The target is a UPF0033 domain-containing protein. Its binding site is a mostly helical surface on which nonpolar side chains lie among lysines and glutamates.

Target sequence: MSGAPEQIAESLDLKGEVCPYTFVKTKLALEELQSGQALIIIVDNPSSAENVPRSLRSEGHIVADATKLNDTDWAITVIKA

Starting design, an 84-residue minibinder: SLPPGIRRILRFFHRTVDRFRAEGKLSPAEVHAFYAWMHDQMQNVKSARELIRRGRRQIRRVVGSPAARAEFMREFERFLRENQ

This is the structural model for those sequences.
């Protein structure tokens, strides 16, 4: 659980989504942010948990964290380049 | 980062496809075709003019329902006028 400093990050819930939906929605959400801002992306399948961070890194963004939340879900924290 | 003109057009498609999906105006296959197309356009940096032409073609090719196709096209043309 977080007692962490208040760093406001937009959240994007992609549970139930697969490629290419996840990539399109992620990229458009990032386009609304300024460089250095963070987005937390929630996915519910192993393929997305692997491929979304890979795609984000290839675009030059920083994947600061990719944490499994429960048996089915992951939270991916990306910092917009 | 997407050029602003391209970004705005893809945002229009994203929002409109999601709304049409929720309203039952697009089949699952049609929704998928739009998302695959949007993903491809994001990887191919193009002028906004070219994307507009491709967008019109995509609506005509993908949307099977004549009523939904006409509605989608009217919304795209309105969007283009309002974002001159």
């Amino acid at each position: 659980m977080s007692g962490a400093p208040e760093q406001i990050a937009e959240s994007l819930d992609l549970k139930g989504e697969v490629c290419p939906y996840t990539f399109v929605k992620t990229k458009l959400a990032l386009e609304e942010l300024q460089s250095g801002q963070a987005l937390i992306i929630i996915v519910d399948n192993p393929s997305s948990a692997e491929n979304v961070p890979r795609s984000l890194r290839s675009e030059g963004h920083i994947v600061a964290d990719a944490t499994k939340l429960n048996d089915t879900d992951w939270a991916i924290t990306v910092i917009k380049a | 980062s997407l050029p602003p003109g391209i970004r705005r057009i893809l945002r229009f498609f994203h929002r409109t496809v999601d709304r049409f999906r929720a309203e039952g105006k697009l089949s699952p296959a049609e929704v998928h075709a739009f998302y695959a197309w949007m993903h491809d356009q994001m990887q191919n940096v193009k002028s906004a003019r070219e994307l507009i032409r491709r967008g019109r073609r995509q609506i005509r090719r993908v949307v099977g329902s004549p009523a939904a196709r006409a509605e989608f096209m009217r919304e795209f043309e309105r969007f283009l006028r309002e974002n001159q």

The site comprises target Glu17 and Cys19, both loop residues, and the helical Pro20, Tyr21, Phe23, Val24, Lys25, Lys27, Leu28, Glu31 and Glu32. All structures and outcomes here come from computational prediction, not from experiment. Every change is made in the binder, and each mutant is compared with the reference, the best design up to that point.

## Mutant 1

Leu2Met, Leu10Tyr and Arg11Gln are made together. In the starting binder, Leu2 of the N-terminal loop rests against target Lys27 and Glu31, while in helix 1, Leu10 grazes Leu28 and Arg11 forms a salt bridge with Glu32. The mutant is superior by the score and becomes the reference.

Met2 keeps the old contacts, including a backbone hydrogen bond to Glu31, Tyr10 lies against Leu28, and Gln11 hydrogen-bonds to Glu32. Fuller coverage of Leu28 may help, but no single change can be credited.

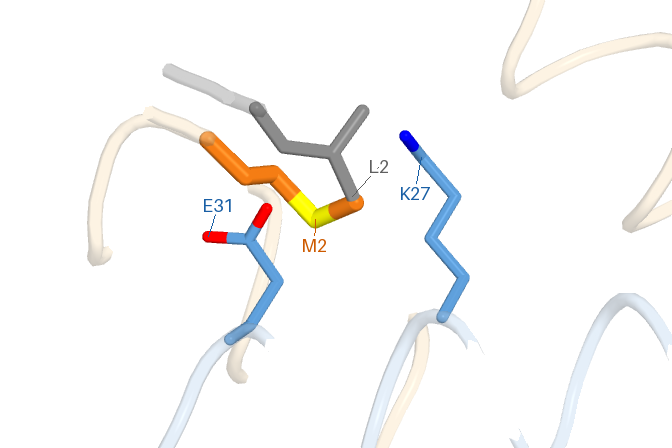
Leu2Met beside target Lys27 and Glu31, with the old side chain gray, the new one orange and target residues blue. Each close-up shows one of several predicted models, with close polar atoms joined by dashes; the text goes by what most predictions agree on, which may be fewer bonds.

## Mutant 2

This mutant combines Ser1Thr, Tyr10Arg and Tyr35Ser. Binder Ser1 hydrogen-bonds to target Glu31, Tyr10 contacts Leu28, and Tyr35 in helix 2 spans Tyr21, Val24 and Lys25. Computed binding goes down sharply.

Arg10 pairs with Glu31, but Thr1 and Met2 lose their hold on the target, and Ser35 reaches only Pro20 and Tyr21. Removing two aromatic rings probably costs more than the salt bridge returns, although the effects cannot be separated.

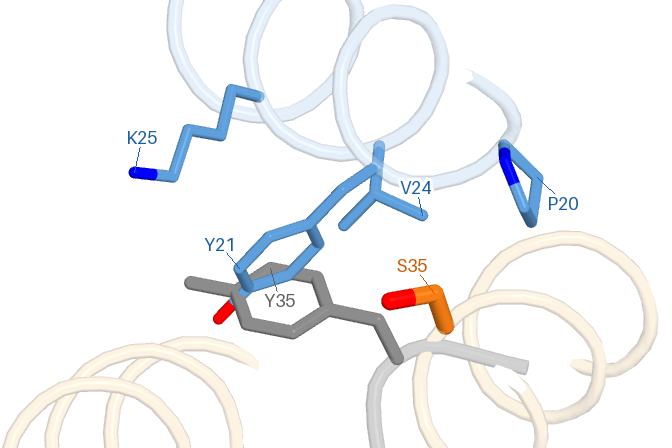
Tyr35Ser with target Pro20, Tyr21, Val24 and Lys25.

## Mutant 3

Gln11Asp replaces the helix 1 amide that hydrogen-bonds to target Glu32. The change is predicted to weaken binding and is not kept. Asp11 places a negative charge near that of Glu32, so repulsion is the likely cause.

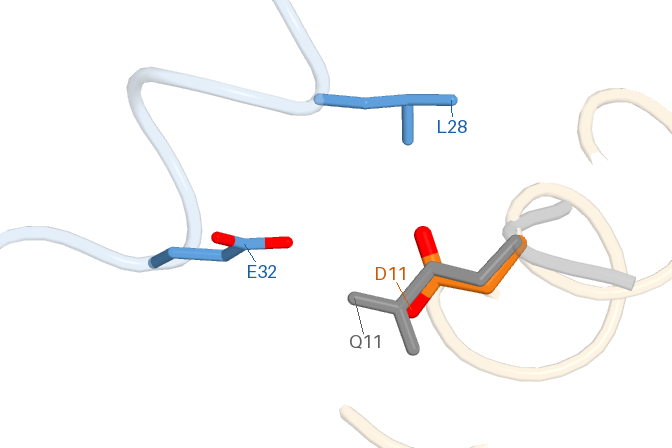
Gln11Asp near target Leu28 and Glu32.

## Mutant 4

Gln43Leu alters a helix 2 residue that only brushes target Phe23. Computed binding is essentially unchanged, and the reference keeps Gln43. Leucine makes equally little contact, suggesting that the position is too peripheral for added hydrophobicity to matter.

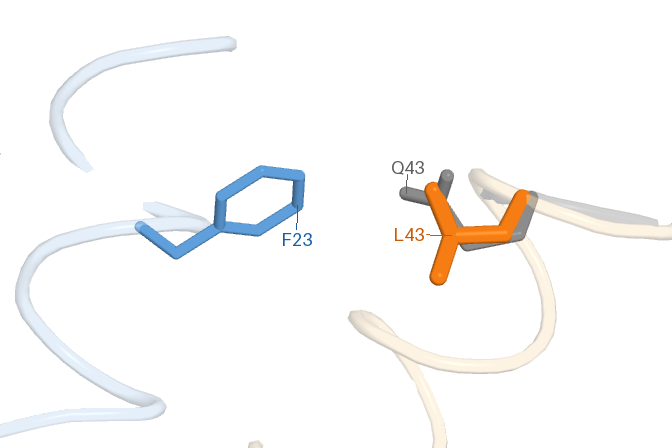
Gln43Leu beside target Phe23.

## Mutant 5

Arg7Met removes the charge from a helix 1 side chain lying against target Glu31. The mutant is inferior by the score. Met7 still touches Glu31, but binder Met2 loses its packing and its backbone hydrogen bond. A positive charge near this glutamate may help hold the adjoining binder loop in place.

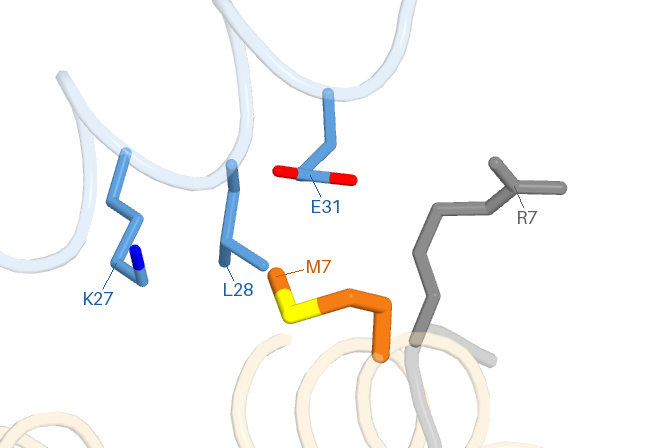
Arg7Met with target Lys27, Leu28 and Glu31.

## Mutant 6

His14Tyr enlarges a helix 1 ring that sits against target Lys25 and Leu28. Computed binding goes down. Tyr14 retains only Leu28, and new contacts from binder Met2 and Arg7 do not compensate. The larger ring may fit poorly beside Lys25.

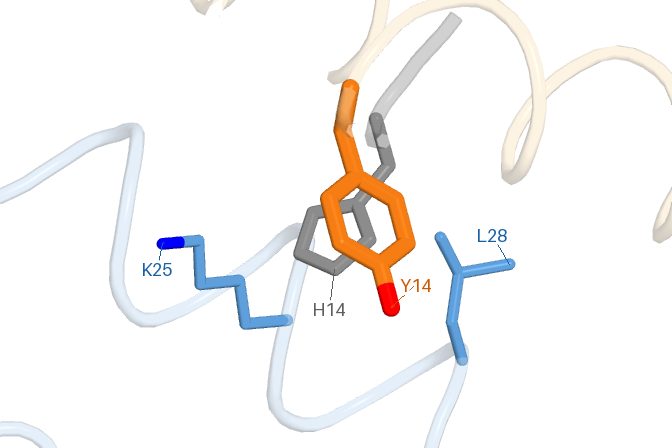
His14Tyr near target Lys25 and Leu28.

## Mutant 7

Met38Arg replaces a helix 2 methionine in contact with target Val24. The change is predicted to be severely damaging. The binder can no longer be placed reliably on the target, so its new contacts are unknown. A plausible cause is the cost of burying a charge against valine.

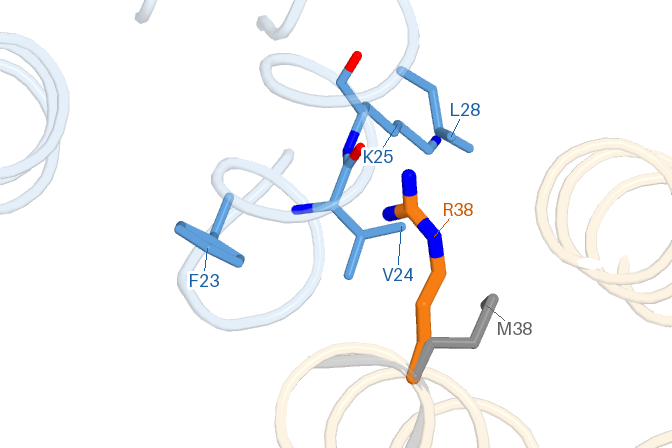
Met38Arg, overlaid on the reference pose, with target Phe23, Val24, Lys25 and Leu28.

## Mutant 8

Tyr10His exchanges the helix 1 ring that covers target Leu28 for a smaller one. By the score, this mutant is far inferior, and its bound arrangement is uncertain. Histidine is more polar than either tyrosine or the original leucine, which may make it a poor partner for Leu28.

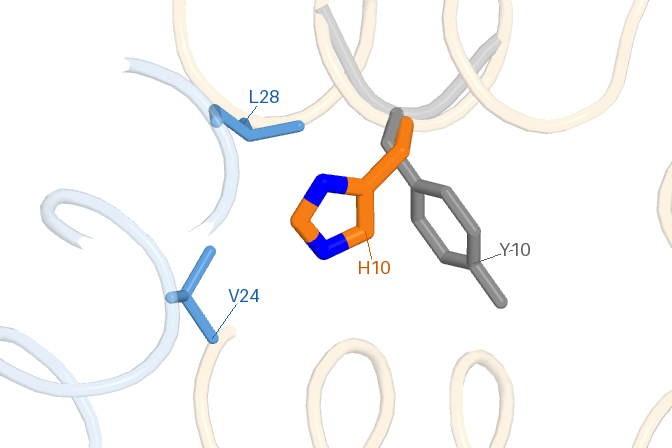
Tyr10His, superimposed on the reference pose, with target Val24 and Leu28.

## Mutant 9

His39Met changes a helix 2 residue that meets target Pro20 and Phe23. It is predicted to strengthen binding and is carried into the new reference. Met39 keeps both contacts and adds Cys19, although binder Val31 leaves target Tyr21. A flexible, nonpolar side chain probably matches this hydrophobic patch better than an imidazole does.

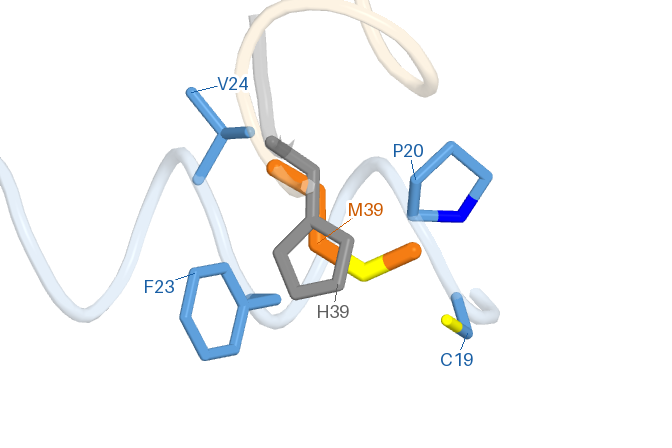
His39Met with target Cys19, Pro20, Phe23 and Val24.

## Mutant 10

Met2Leu restores the original loop residue where methionine contacts target Lys27 and Glu31. The reversion is predicted to be tolerated, with no clear gain, so Met2 stays. Leu2 reproduces the packing and backbone hydrogen bond, and binder Ser1 bonds to Glu31. This equivalence suggests that the gain in mutant 1 owes more to its other changes.

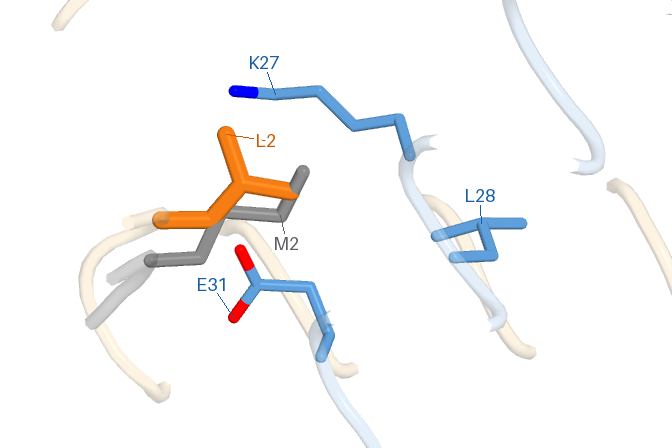
Met2Leu beside target Lys27, Leu28 and Glu31.

## Mutant 11

His32Tyr, Met39Val and Met42Leu all fall in helix 2. Binder His32 touches target Pro20 and Tyr21; Met39 covers Cys19, Pro20 and Phe23; and Met42 spans Phe23, Val24, Lys27 and Leu28. Together, the changes are predicted to weaken binding greatly.

No dependable model of the complex emerges. Branched side chains may lack the reach of the methionines, or tyrosine may crowd Pro20, but the responsible change is not isolated.

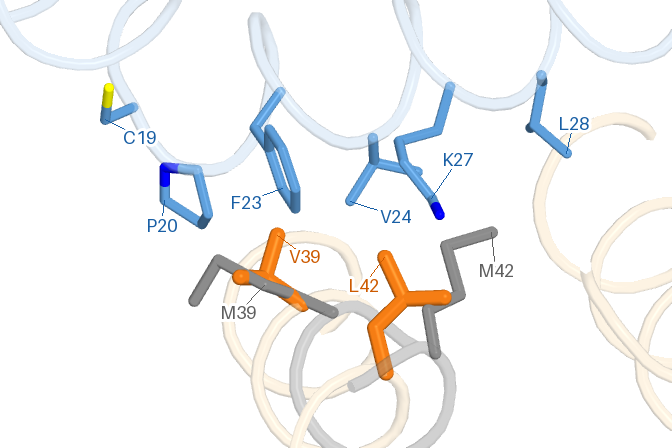
Met39Val and Met42Leu with target Cys19, Pro20, Phe23, Val24, Lys27 and Leu28.

## Mutant 12

His14Ser shortens a helix 1 residue that, in the current reference, leans on target Leu28. Computed binding goes up, and this mutant becomes the reference.

Ser14 hydrogen-bonds to target Lys25, binder Asp18 gains a salt bridge to the same lysine, and Tyr10 settles against Leu28 again. Taken with His14Tyr, this suggests that a small polar residue leaves room for interactions that a ring hinders.

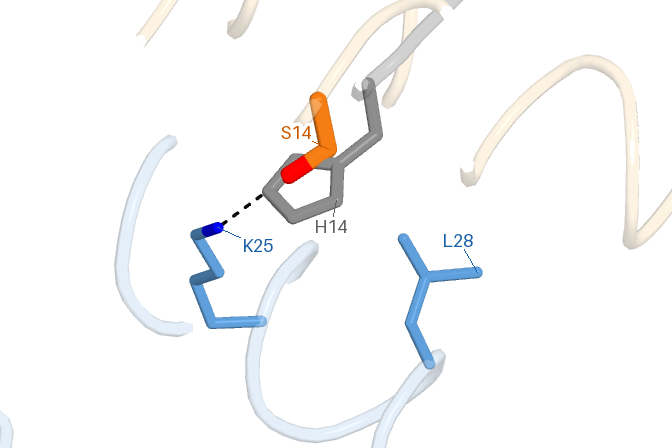
His14Ser near target Lys25 and Leu28.

## Mutant 13

Tyr35Ile replaces the helix 2 aromatic that now lies across target Pro20, Tyr21, Val24 and Lys25. The result is markedly inferior by the score.

Ile35 touches only Pro20 and Tyr21, as serine does in mutant 2. The bond from Ser14 to Lys25 disappears, His32 and Met39 lose contacts, and binder Asp18 and Arg21 approach like charges on the target. The ring appears to seat both helices in a way that hydrophobicity alone cannot.

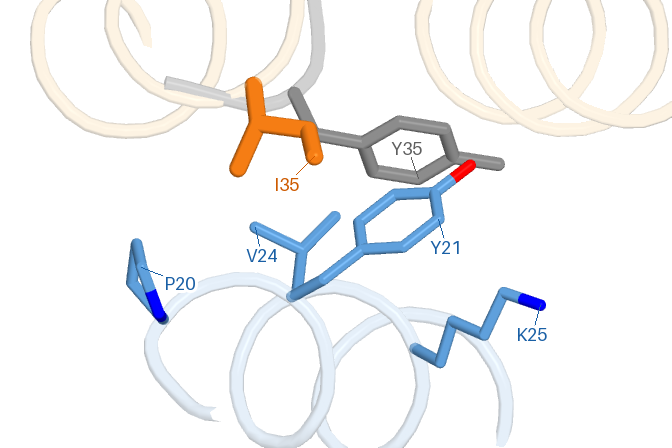
Tyr35Ile with target Pro20, Tyr21, Val24 and Lys25.

## Mutant 14

Asp18Ala removes the helix 1 carboxylate paired with target Lys25. The change is predicted to be damaging. Ala18 makes no stable contact and Ser14 also releases Lys25, while binder His32 and Gln43 gain contacts elsewhere. The aspartate and serine thus seem to hold the lysine jointly.

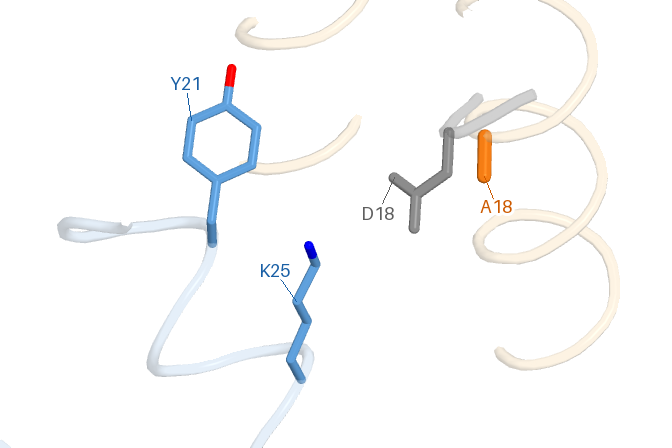
Asp18Ala near target Tyr21 and Lys25.

## Mutant 15

Met38Phe puts an aromatic ring where the helix 2 methionine meets target Val24. Computed binding falls steeply. Phe38 still contacts Val24, but binder Met39 trades Cys19 for Val24, and His32 loses Pro20. The rigid ring may displace the helix; together with Met38Arg, this points to a need for both nonpolar character and a slender shape.

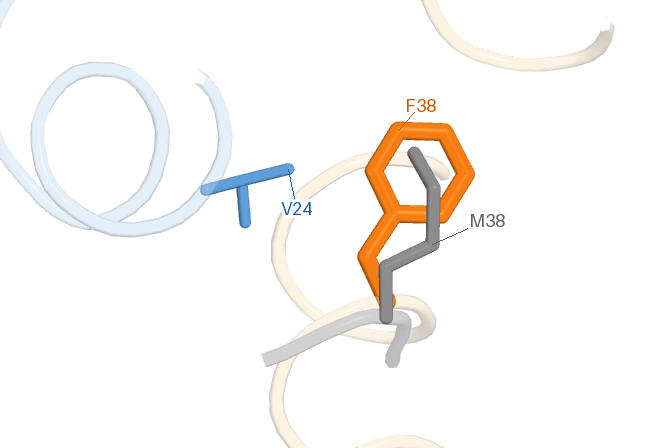
Met38Phe beside target Val24.

## Mutant 16

Gln11Val substitutes a small nonpolar residue for the helix 1 glutamine bonded to target Glu32. The two designs are about level by the score, and Gln11 is retained. Val11 loses the hydrogen bond and merely skims Leu28. That bond therefore seems dispensable, which supports repulsion as the explanation for Gln11Asp.

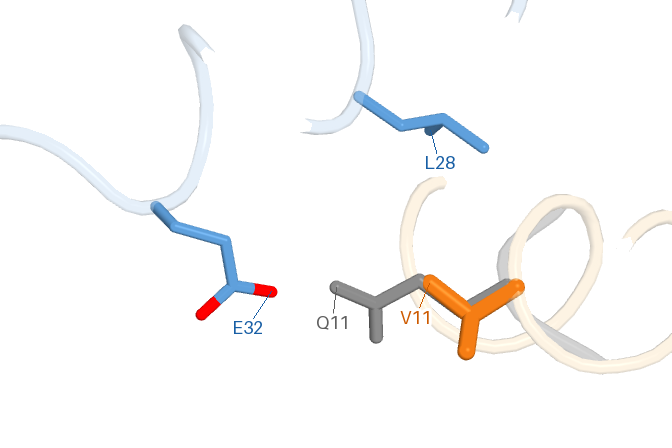
Gln11Val near target Leu28 and Glu32.

## The final design

The best design overall is mutant 12, which carries Leu2Met, Leu10Tyr, Arg11Gln, His14Ser and His39Met. It is far superior to the starting design by the score, and its interface is predicted with confidence.

Final sequence: SMPPGIRRIYQFFSRTVDRFRAEGKLSPAEVHAFYAWMMDQMQNVKSARELIRRGRRQIRRVVGSPAARAEFMREFERFLRENQ

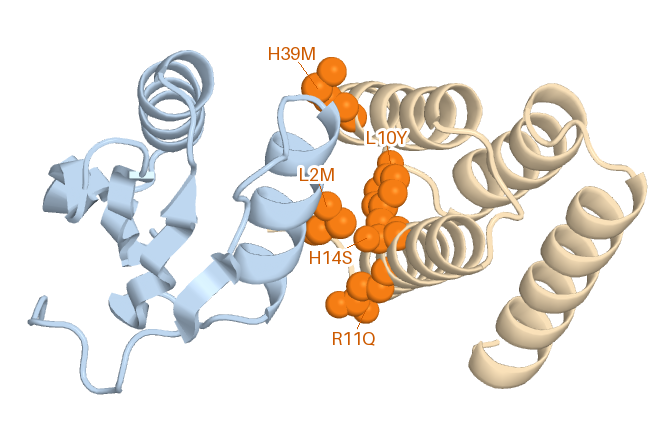
The final complex, with the target pale blue, the binder pale orange and side chains that differ from the start as orange spheres.

## What the target wants from a binder

The predictions favor a closely fitted, largely nonpolar face on binder helix 2. Tyr35 spreads over target Pro20, Tyr21, Val24 and Lys25, while flexible methionines at 38, 39 and 42 cover the hydrophobic strip from Cys19 to Leu28. Support for Met42, and for His32 against Pro20, is less direct, since neither is changed alone.

On helix 1, they favor tyrosine at 10 against target Leu28, a small polar serine at 14 with aspartate at 18 to engage Lys25, and arginine at 7 beside Glu31. Binder position 2 accepts leucine or methionine, 11 glutamine or valine, and 43 glutamine or leucine.

The features predicted to weaken binding, and so best avoided, are histidine at 10, a negative charge at 11, a bulky ring at 14, loss of the ring at 35, a charged or aromatic residue at 38, and removal of the charges at 7 and 18.